The target was the plasmid stabilization protein ParE from Pseudomonadaceae.

Target sequence: MLTIALTDKAQSDLEGIHEYYATICGSVVANRIVIDVLGELESLRTFSGLGRRSEFPGVRELVLGRYPYAAPYRVKGDQVQVLRVLHHSMDR

Starting nanobody, numbered sequentially along the chain: QVQLVESGGSLVQPGGSLRLSCAASGRTSLIRVTGWFRQAPGKEREFVAAIRLADDSTNYADSAKGRFTLSRDNTKNTVYLQMNSLKPDDTAVYYCAAGFLRTGVRDEDRYNYWGQGTQVTVSS

Co-folded model of the target and the binder:
Amino acid sequence: MLTIALTDKAQSDLEGIHEYYATICGSVVANRIVIDVLGELESLRTFSGLGRRSEFPGVRELVLGRYPYAAPYRVKGDQVQVLRVLHHSMDR
Amino acid sequence: QVQLVESGGSLVQPGGSLRLSCAASGRTSLIRVTGWFRQAPGKEREFVAAIRLADDSTNYADSAKGRFTLSRDNTKNTVYLQMNSLKPDDTAVYYCAAGFLRTGVRDEDRYNYWGQGTQVTVSS
């Protein structure tokens, strides 16, 4: 299995997602969403080819099934590097 | 899934010292913060201290400043709370917690996993 890491930008994206849902649904729901998003990203440790190819060489994109986000990522050595966690309707 | 196990709680005399440990196991690679909270009998759980794991930056409650120090082992799966100059008011169950977010470290709602707690009693 590969290890998984978030870049500073991806971490900030995740924190923004938490803030958004905490504002509209409360912190309990926001915490659940963060756990669920990270759970979907964990699949890349086993299935690093799961995402679709992007226009950038070496970068794939995982479209999350449960929430309206997509996560561009790359594999570097033993590590899956999640580059961003973006609302996929705005980054097409 | 993350499991947290606290240890090191004991009975000590006023002015004494203890070191609490928080050992994390499971899927720990995305944890960003380890925090310590405490709950005295009849009181609400309160923030004690937190450490951000990327840069070891720390945040202490006013009651802990100057007396308590957070540190990590080089193994990176264990966080320590060194408690010096203990007072009867420090008597509580101490909980460690782990979160995925770097912000709001004083708010217990930002922590996703919690340990079972370890009892600290400061009494003559």

All structures and effects on binding here are computational estimates, not measurements.

## Candidate 1: S29→L

S29→L was predicted to weaken binding greatly relative to the starting design, the first template. The CDR1 serine had only grazed target I4, and with leucine the nanobody could not be placed reliably. So marginal a contact did not explain the loss.

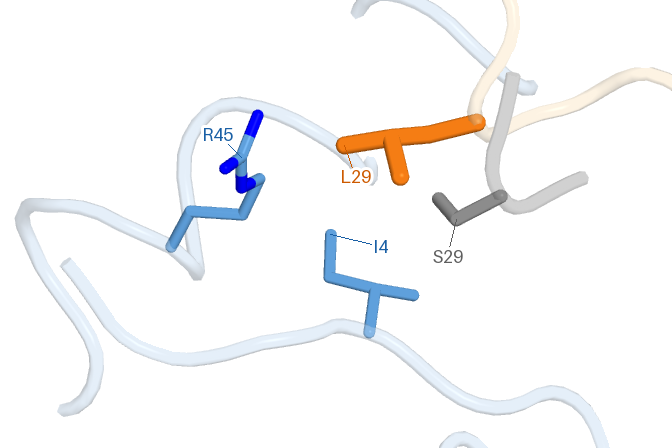
S29→L near target I4 and R45, with the old side chain gray, the new one orange and target residues blue. These views use one predicted model apiece and draw its polar contacts as dashes; the discussion ignores those that don't recur across predictions.

## Candidate 2: L101→I + R110→Y

L101→I + R110→Y left predicted binding essentially unchanged, and the template stayed. In CDR3, isoleucine lay against target E15, H18 and V34 as leucine had, while tyrosine replaced arginine against target H18. Similar aliphatic bulk apparently sufficed at 101, and 110 did not seem to need a positive charge.

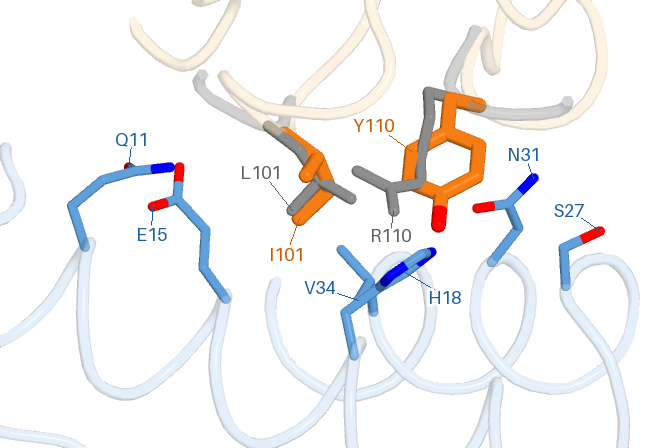
L101→I + R110→Y with target E15, H18 and V34.

## Candidate 3: R102→F + R110→D

R102→F + R110→D was computed to be highly unfavorable, with no dependable binding geometry. Binder R102 had formed salt bridges with target D8 and E15 and a hydrogen bond to S12, which a phenyl ring cannot supply. That loss was a plausible cause, although the aspartate replacing R110, which had rested on target H18, could also have contributed.

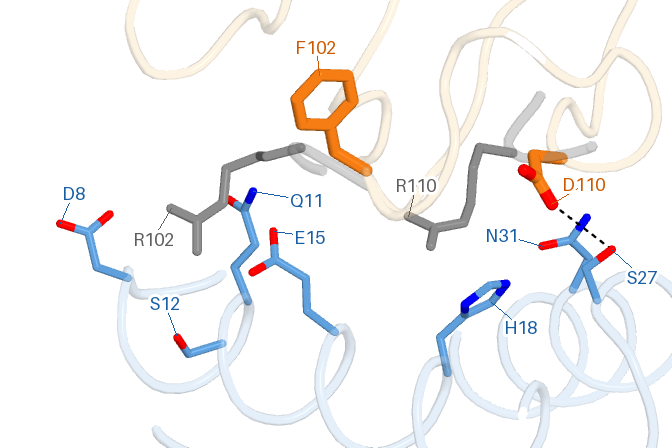
R102→F + R110→D with target D8, S12, E15 and H18.

## Candidate 4: L101→P

Predicted binding fell sharply with L101→P, and the complex became uncertain. Leucine had covered target E15, H18 and V34. Proline has less reach and constrains the backbone, so it may have both uncovered this patch and displaced its binder neighbors F100 and R102.

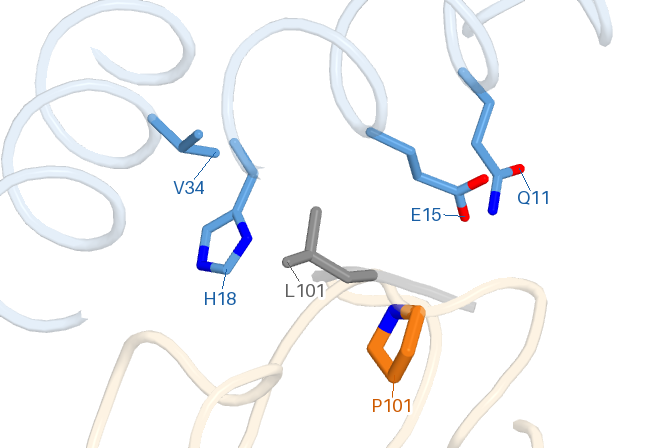
L101→P with target E15, H18 and V34.

## Candidate 5: S29→L + L30→F

S29→L + L30→F was predicted to strengthen binding and became the template. F30 kept leucine's contacts with target I4, L38 and E42 and also reached L6, while L29 only brushed target R45. Binder R27 settled against target E42 and no longer lay near the like-charged R45. Binder R110 gained a salt bridge to target E19, and binder D109 lost its hydrogen bond to target S27.

Because S29→L alone had been unfavorable, the gain pointed to F30, whose ring probably filled the hydrophobic patch between the target's strand and helix more fully.

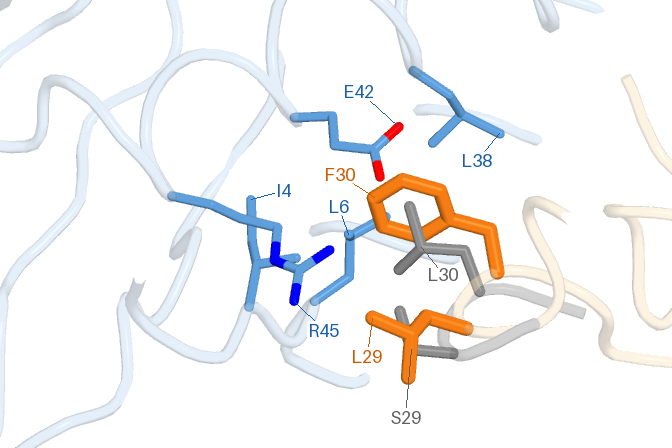
S29→L + L30→F with target I4, L6, L38, E42 and R45.

## Candidate 6: R32→Q + F100→H

The pair R32→Q + F100→H was computed to weaken binding severely, leaving the docking unresolved. Binder R32 had hydrogen-bonded to target Q11, and F100 had nestled against target V34, I35 and L38. Glutamine is shorter than arginine, and histidine is rather polar for an aliphatic surface, so either could have been responsible.

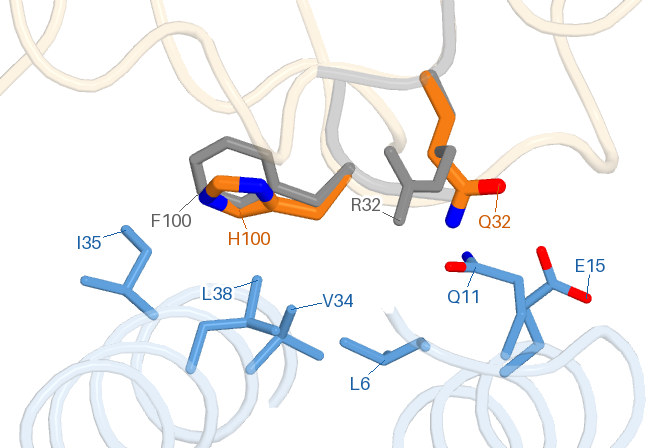
R32→Q + F100→H, overlaid on the template's pose, with target Q11, V34, I35 and L38.

## Candidate 7: L29→A + Y111→E

L29→A + Y111→E was strongly unfavorable in the prediction and gave no trustworthy complex. Binder L29 had only skimmed target R45, and binder Y111 target N31. These faint contacts offered little explanation, though exchanging an aromatic ring for a charge might have disturbed CDR3 itself.

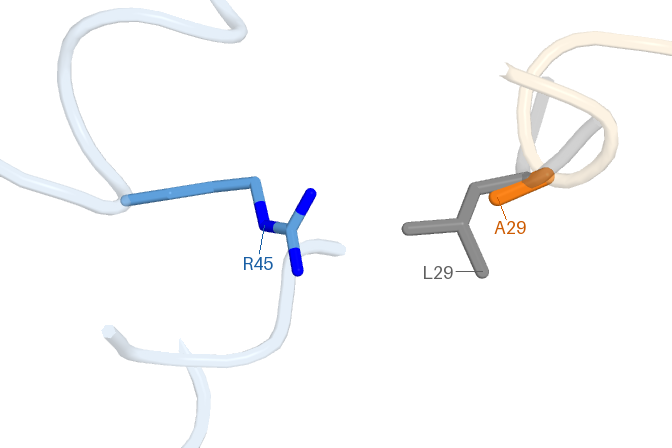
L29→A, overlaid on the template's pose, beside target R45.

## Candidate 8: L101→F + T103→H

A large loss of binding was predicted for L101→F + T103→H. F101 still met target E15 and H18 but lost V34, while H103, like threonine, hardly reached target E15. Binder F100, R102 and D109 lost packing against target I35, E15 and S27, respectively. Binder N112 gained a hydrogen bond to target N31, and Y113 met target I35. The bulkier pair seemed to reseat CDR3 at the expense of its central contacts.

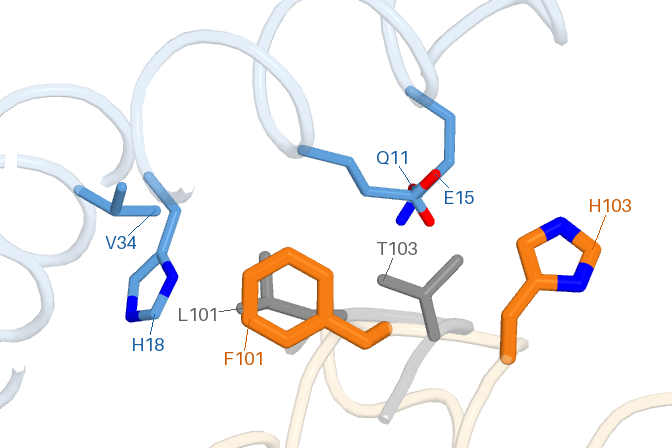
L101→F + T103→H with target E15, H18 and V34.

## Candidate 9: F30→W + L101→F

F30→W + L101→F was computed to be unfavorable. W30 kept phenylalanine's contacts and added a hydrogen bond to target E42, while F101 kept leucine's and added target L14. Binder D109 and N112 gained hydrogen bonds to target S27 and N31, but binder R27 and R102 lost packing against target E42 and E15.

Both candidates with F101 thus loosened R102, hinting that the ring crowded the loop, though neither isolated it. Additional contacts did not guarantee better predicted binding.

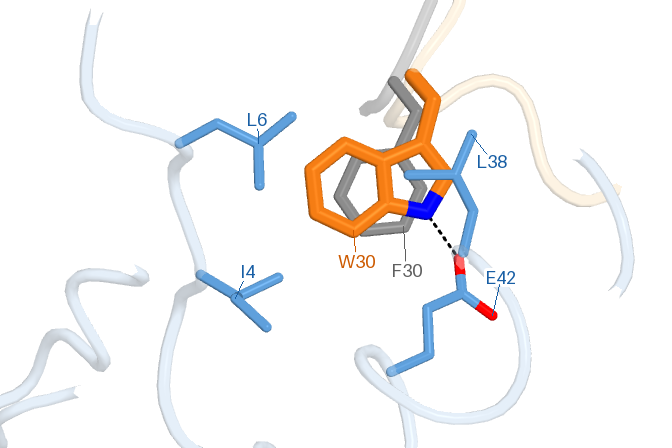
F30→W with target I4, L6, L38 and E42.

## Candidate 10: R52→K

R52→K was computed to be neutral and was not retained. Neither side chain at this CDR2 position held a lasting contact with the target, and the exchange preserved the charge.

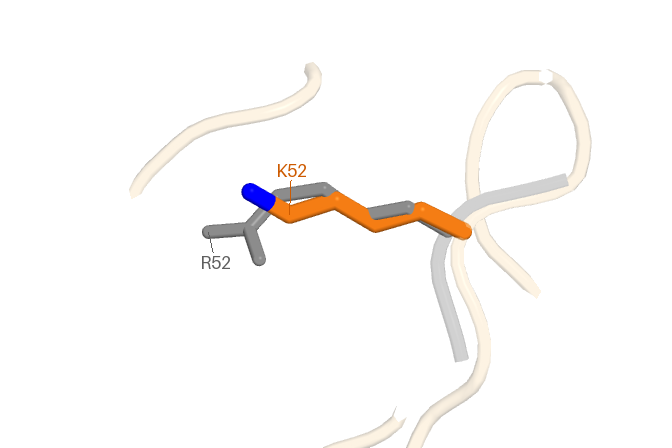
R52→K, with no target residue close enough to draw.

## Candidate 11: G99→S

G99→S was predicted to strengthen binding, giving a new template. Neither glycine nor serine consistently touched the target, but binder N112 and Y113 picked up packing against target I35. The benefit was presumably indirect: serine allows fewer backbone conformations and may have steadied CDR3 against the helix.

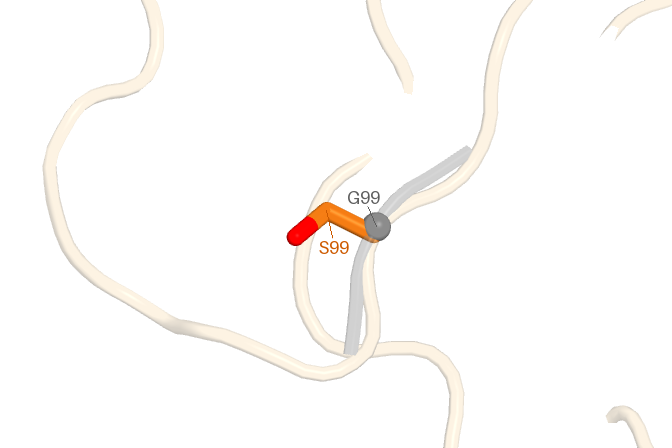
G99→S, with no target residue near enough to show.

## Candidate 12: L101→K

With L101→K, predicted binding weakened drastically and no convincing arrangement emerged. Lysine might seem a natural partner for target E15, but leucine had also covered H18 and the nonpolar V34. This site apparently suited a branched hydrocarbon better than a flexible, charged chain.

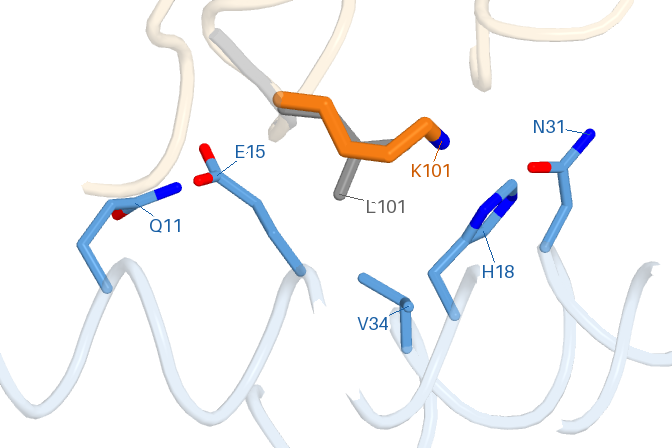
L101→K, overlaid on the template's pose, with target E15, H18 and V34.

## Candidate 13: F30→V + R110→Q

F30→V + R110→Q was computed to be very unfavorable, and the nanobody's placement was doubtful. Valine was probably too short to span target I4, L6, L38 and E42 as phenylalanine had. Glutamine may also have replaced arginine poorly against target H18, so the effects could not be separated.

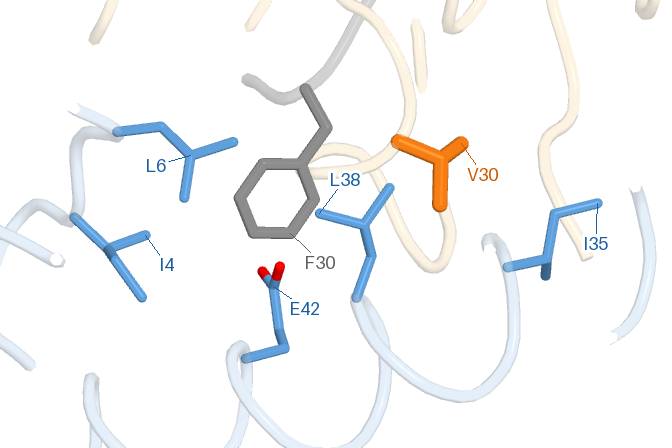
F30→V with target I4, L6, L38 and E42.

## Candidate 14: R32→I

R32→I was predicted to weaken binding substantially. Isoleucine still touched target Q11, but arginine's hydrogen bond to it disappeared. This single mutation suggested that packing was not enough here and that a long hydrogen-bond donor mattered, consistent with the earlier result involving the shorter glutamine.

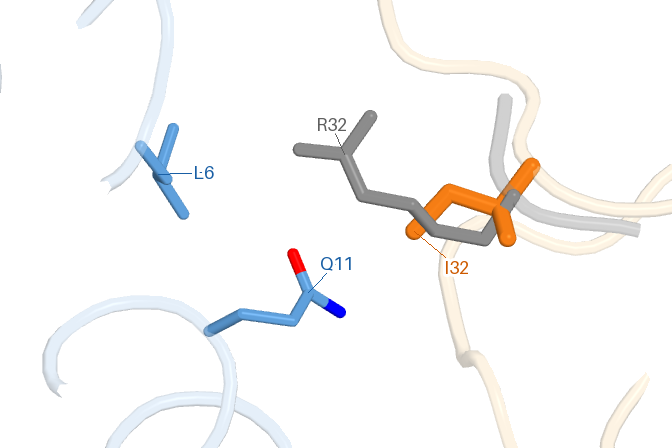
R32→I with target L6 and Q11.

## Candidate 15: F100→Y

F100→Y made no appreciable difference to predicted binding, so phenylalanine stayed. Tyrosine preserved the packing against target V34, I35 and L38 and the backbone hydrogen bond to target Q11. The six-membered ring appeared to do the work, with the hydroxyl finding no new partner.

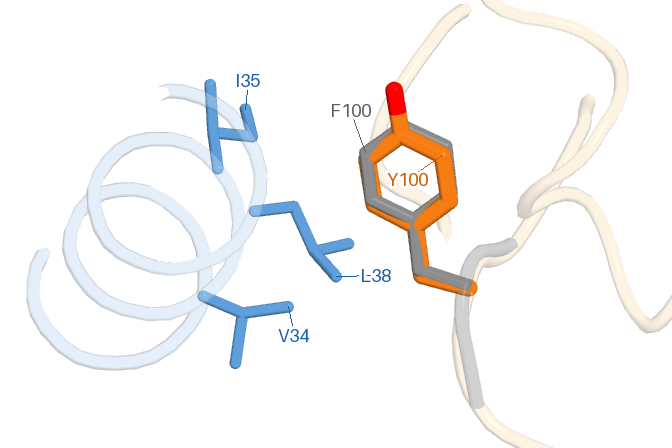
F100→Y with target V34, I35 and L38.

## Candidate 16: L29→P + Y113→F

Predicted binding held level with L29→P + Y113→F, and the template was kept. Leucine had brushed target I4 and R45, whereas proline brushed only I4. F113 lay against target I35 as tyrosine had, suggesting that the hydroxyl was dispensable.

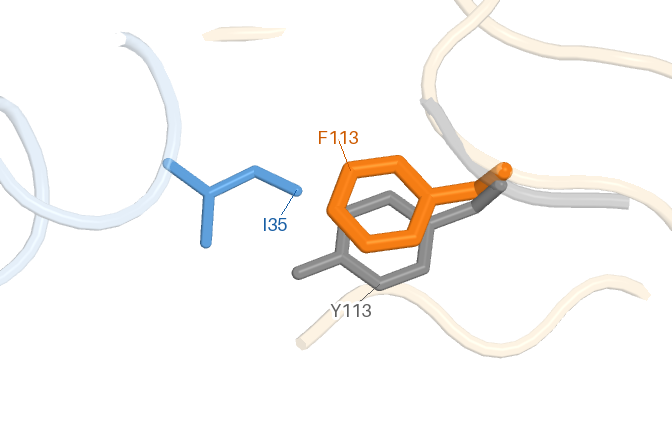
Y113→F beside target I35.

## The final design

The best design was candidate 11, carrying S29→L + L30→F + G99→S. Its modelled interface was confident, and it was predicted to bind far more strongly than the starting nanobody.

Final sequence: QVQLVESGGSLVQPGGSLRLSCAASGRTLFIRVTGWFRQAPGKEREFVAAIRLADDSTNYADSAKGRFTLSRDNTKNTVYLQMNSLKPDDTAVYYCAASFLRTGVRDEDRYNYWGQGTQVTVSS

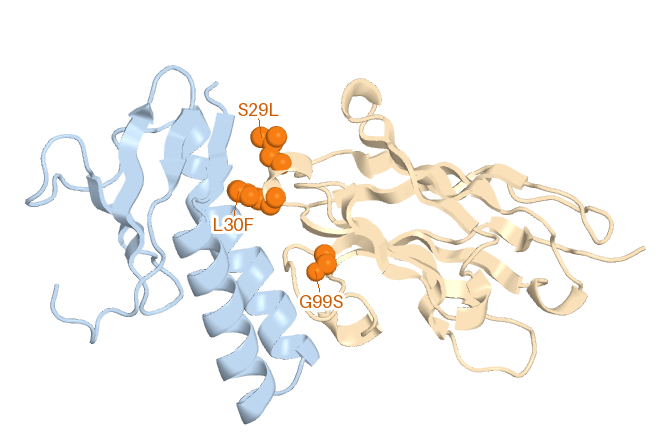
The whole final complex, with the target pale blue, the binder pale orange and side chains that differ from the start as orange spheres.

The predictions favored aromatic rings on the target's hydrophobic surface: phenylalanine at binder position 30 against I4, L6 and L38, and phenylalanine or tyrosine at 100 against V34, I35 and L38. At binder position 101 they favored leucine or isoleucine over target E15, H18 and V34. Serine at 99 appeared to support the loop, with binder N112 and an aromatic residue at 113 covering target I35.

On the polar side, the favored design kept binder R32 for target Q11, R102 for target D8, S12 and E15, and R27 for target E42, although R27 was never varied. Arginine or tyrosine at 110 suited target H18.

The clearest mutations to avoid, by these predictions, were proline or lysine at 101, isoleucine at 32, and leucine at 29 without F30. Valine or tryptophan at 30, histidine at 100, phenylalanine at 101 or 102, and glutamate at 111 were also suspect, but appeared only alongside other mutations.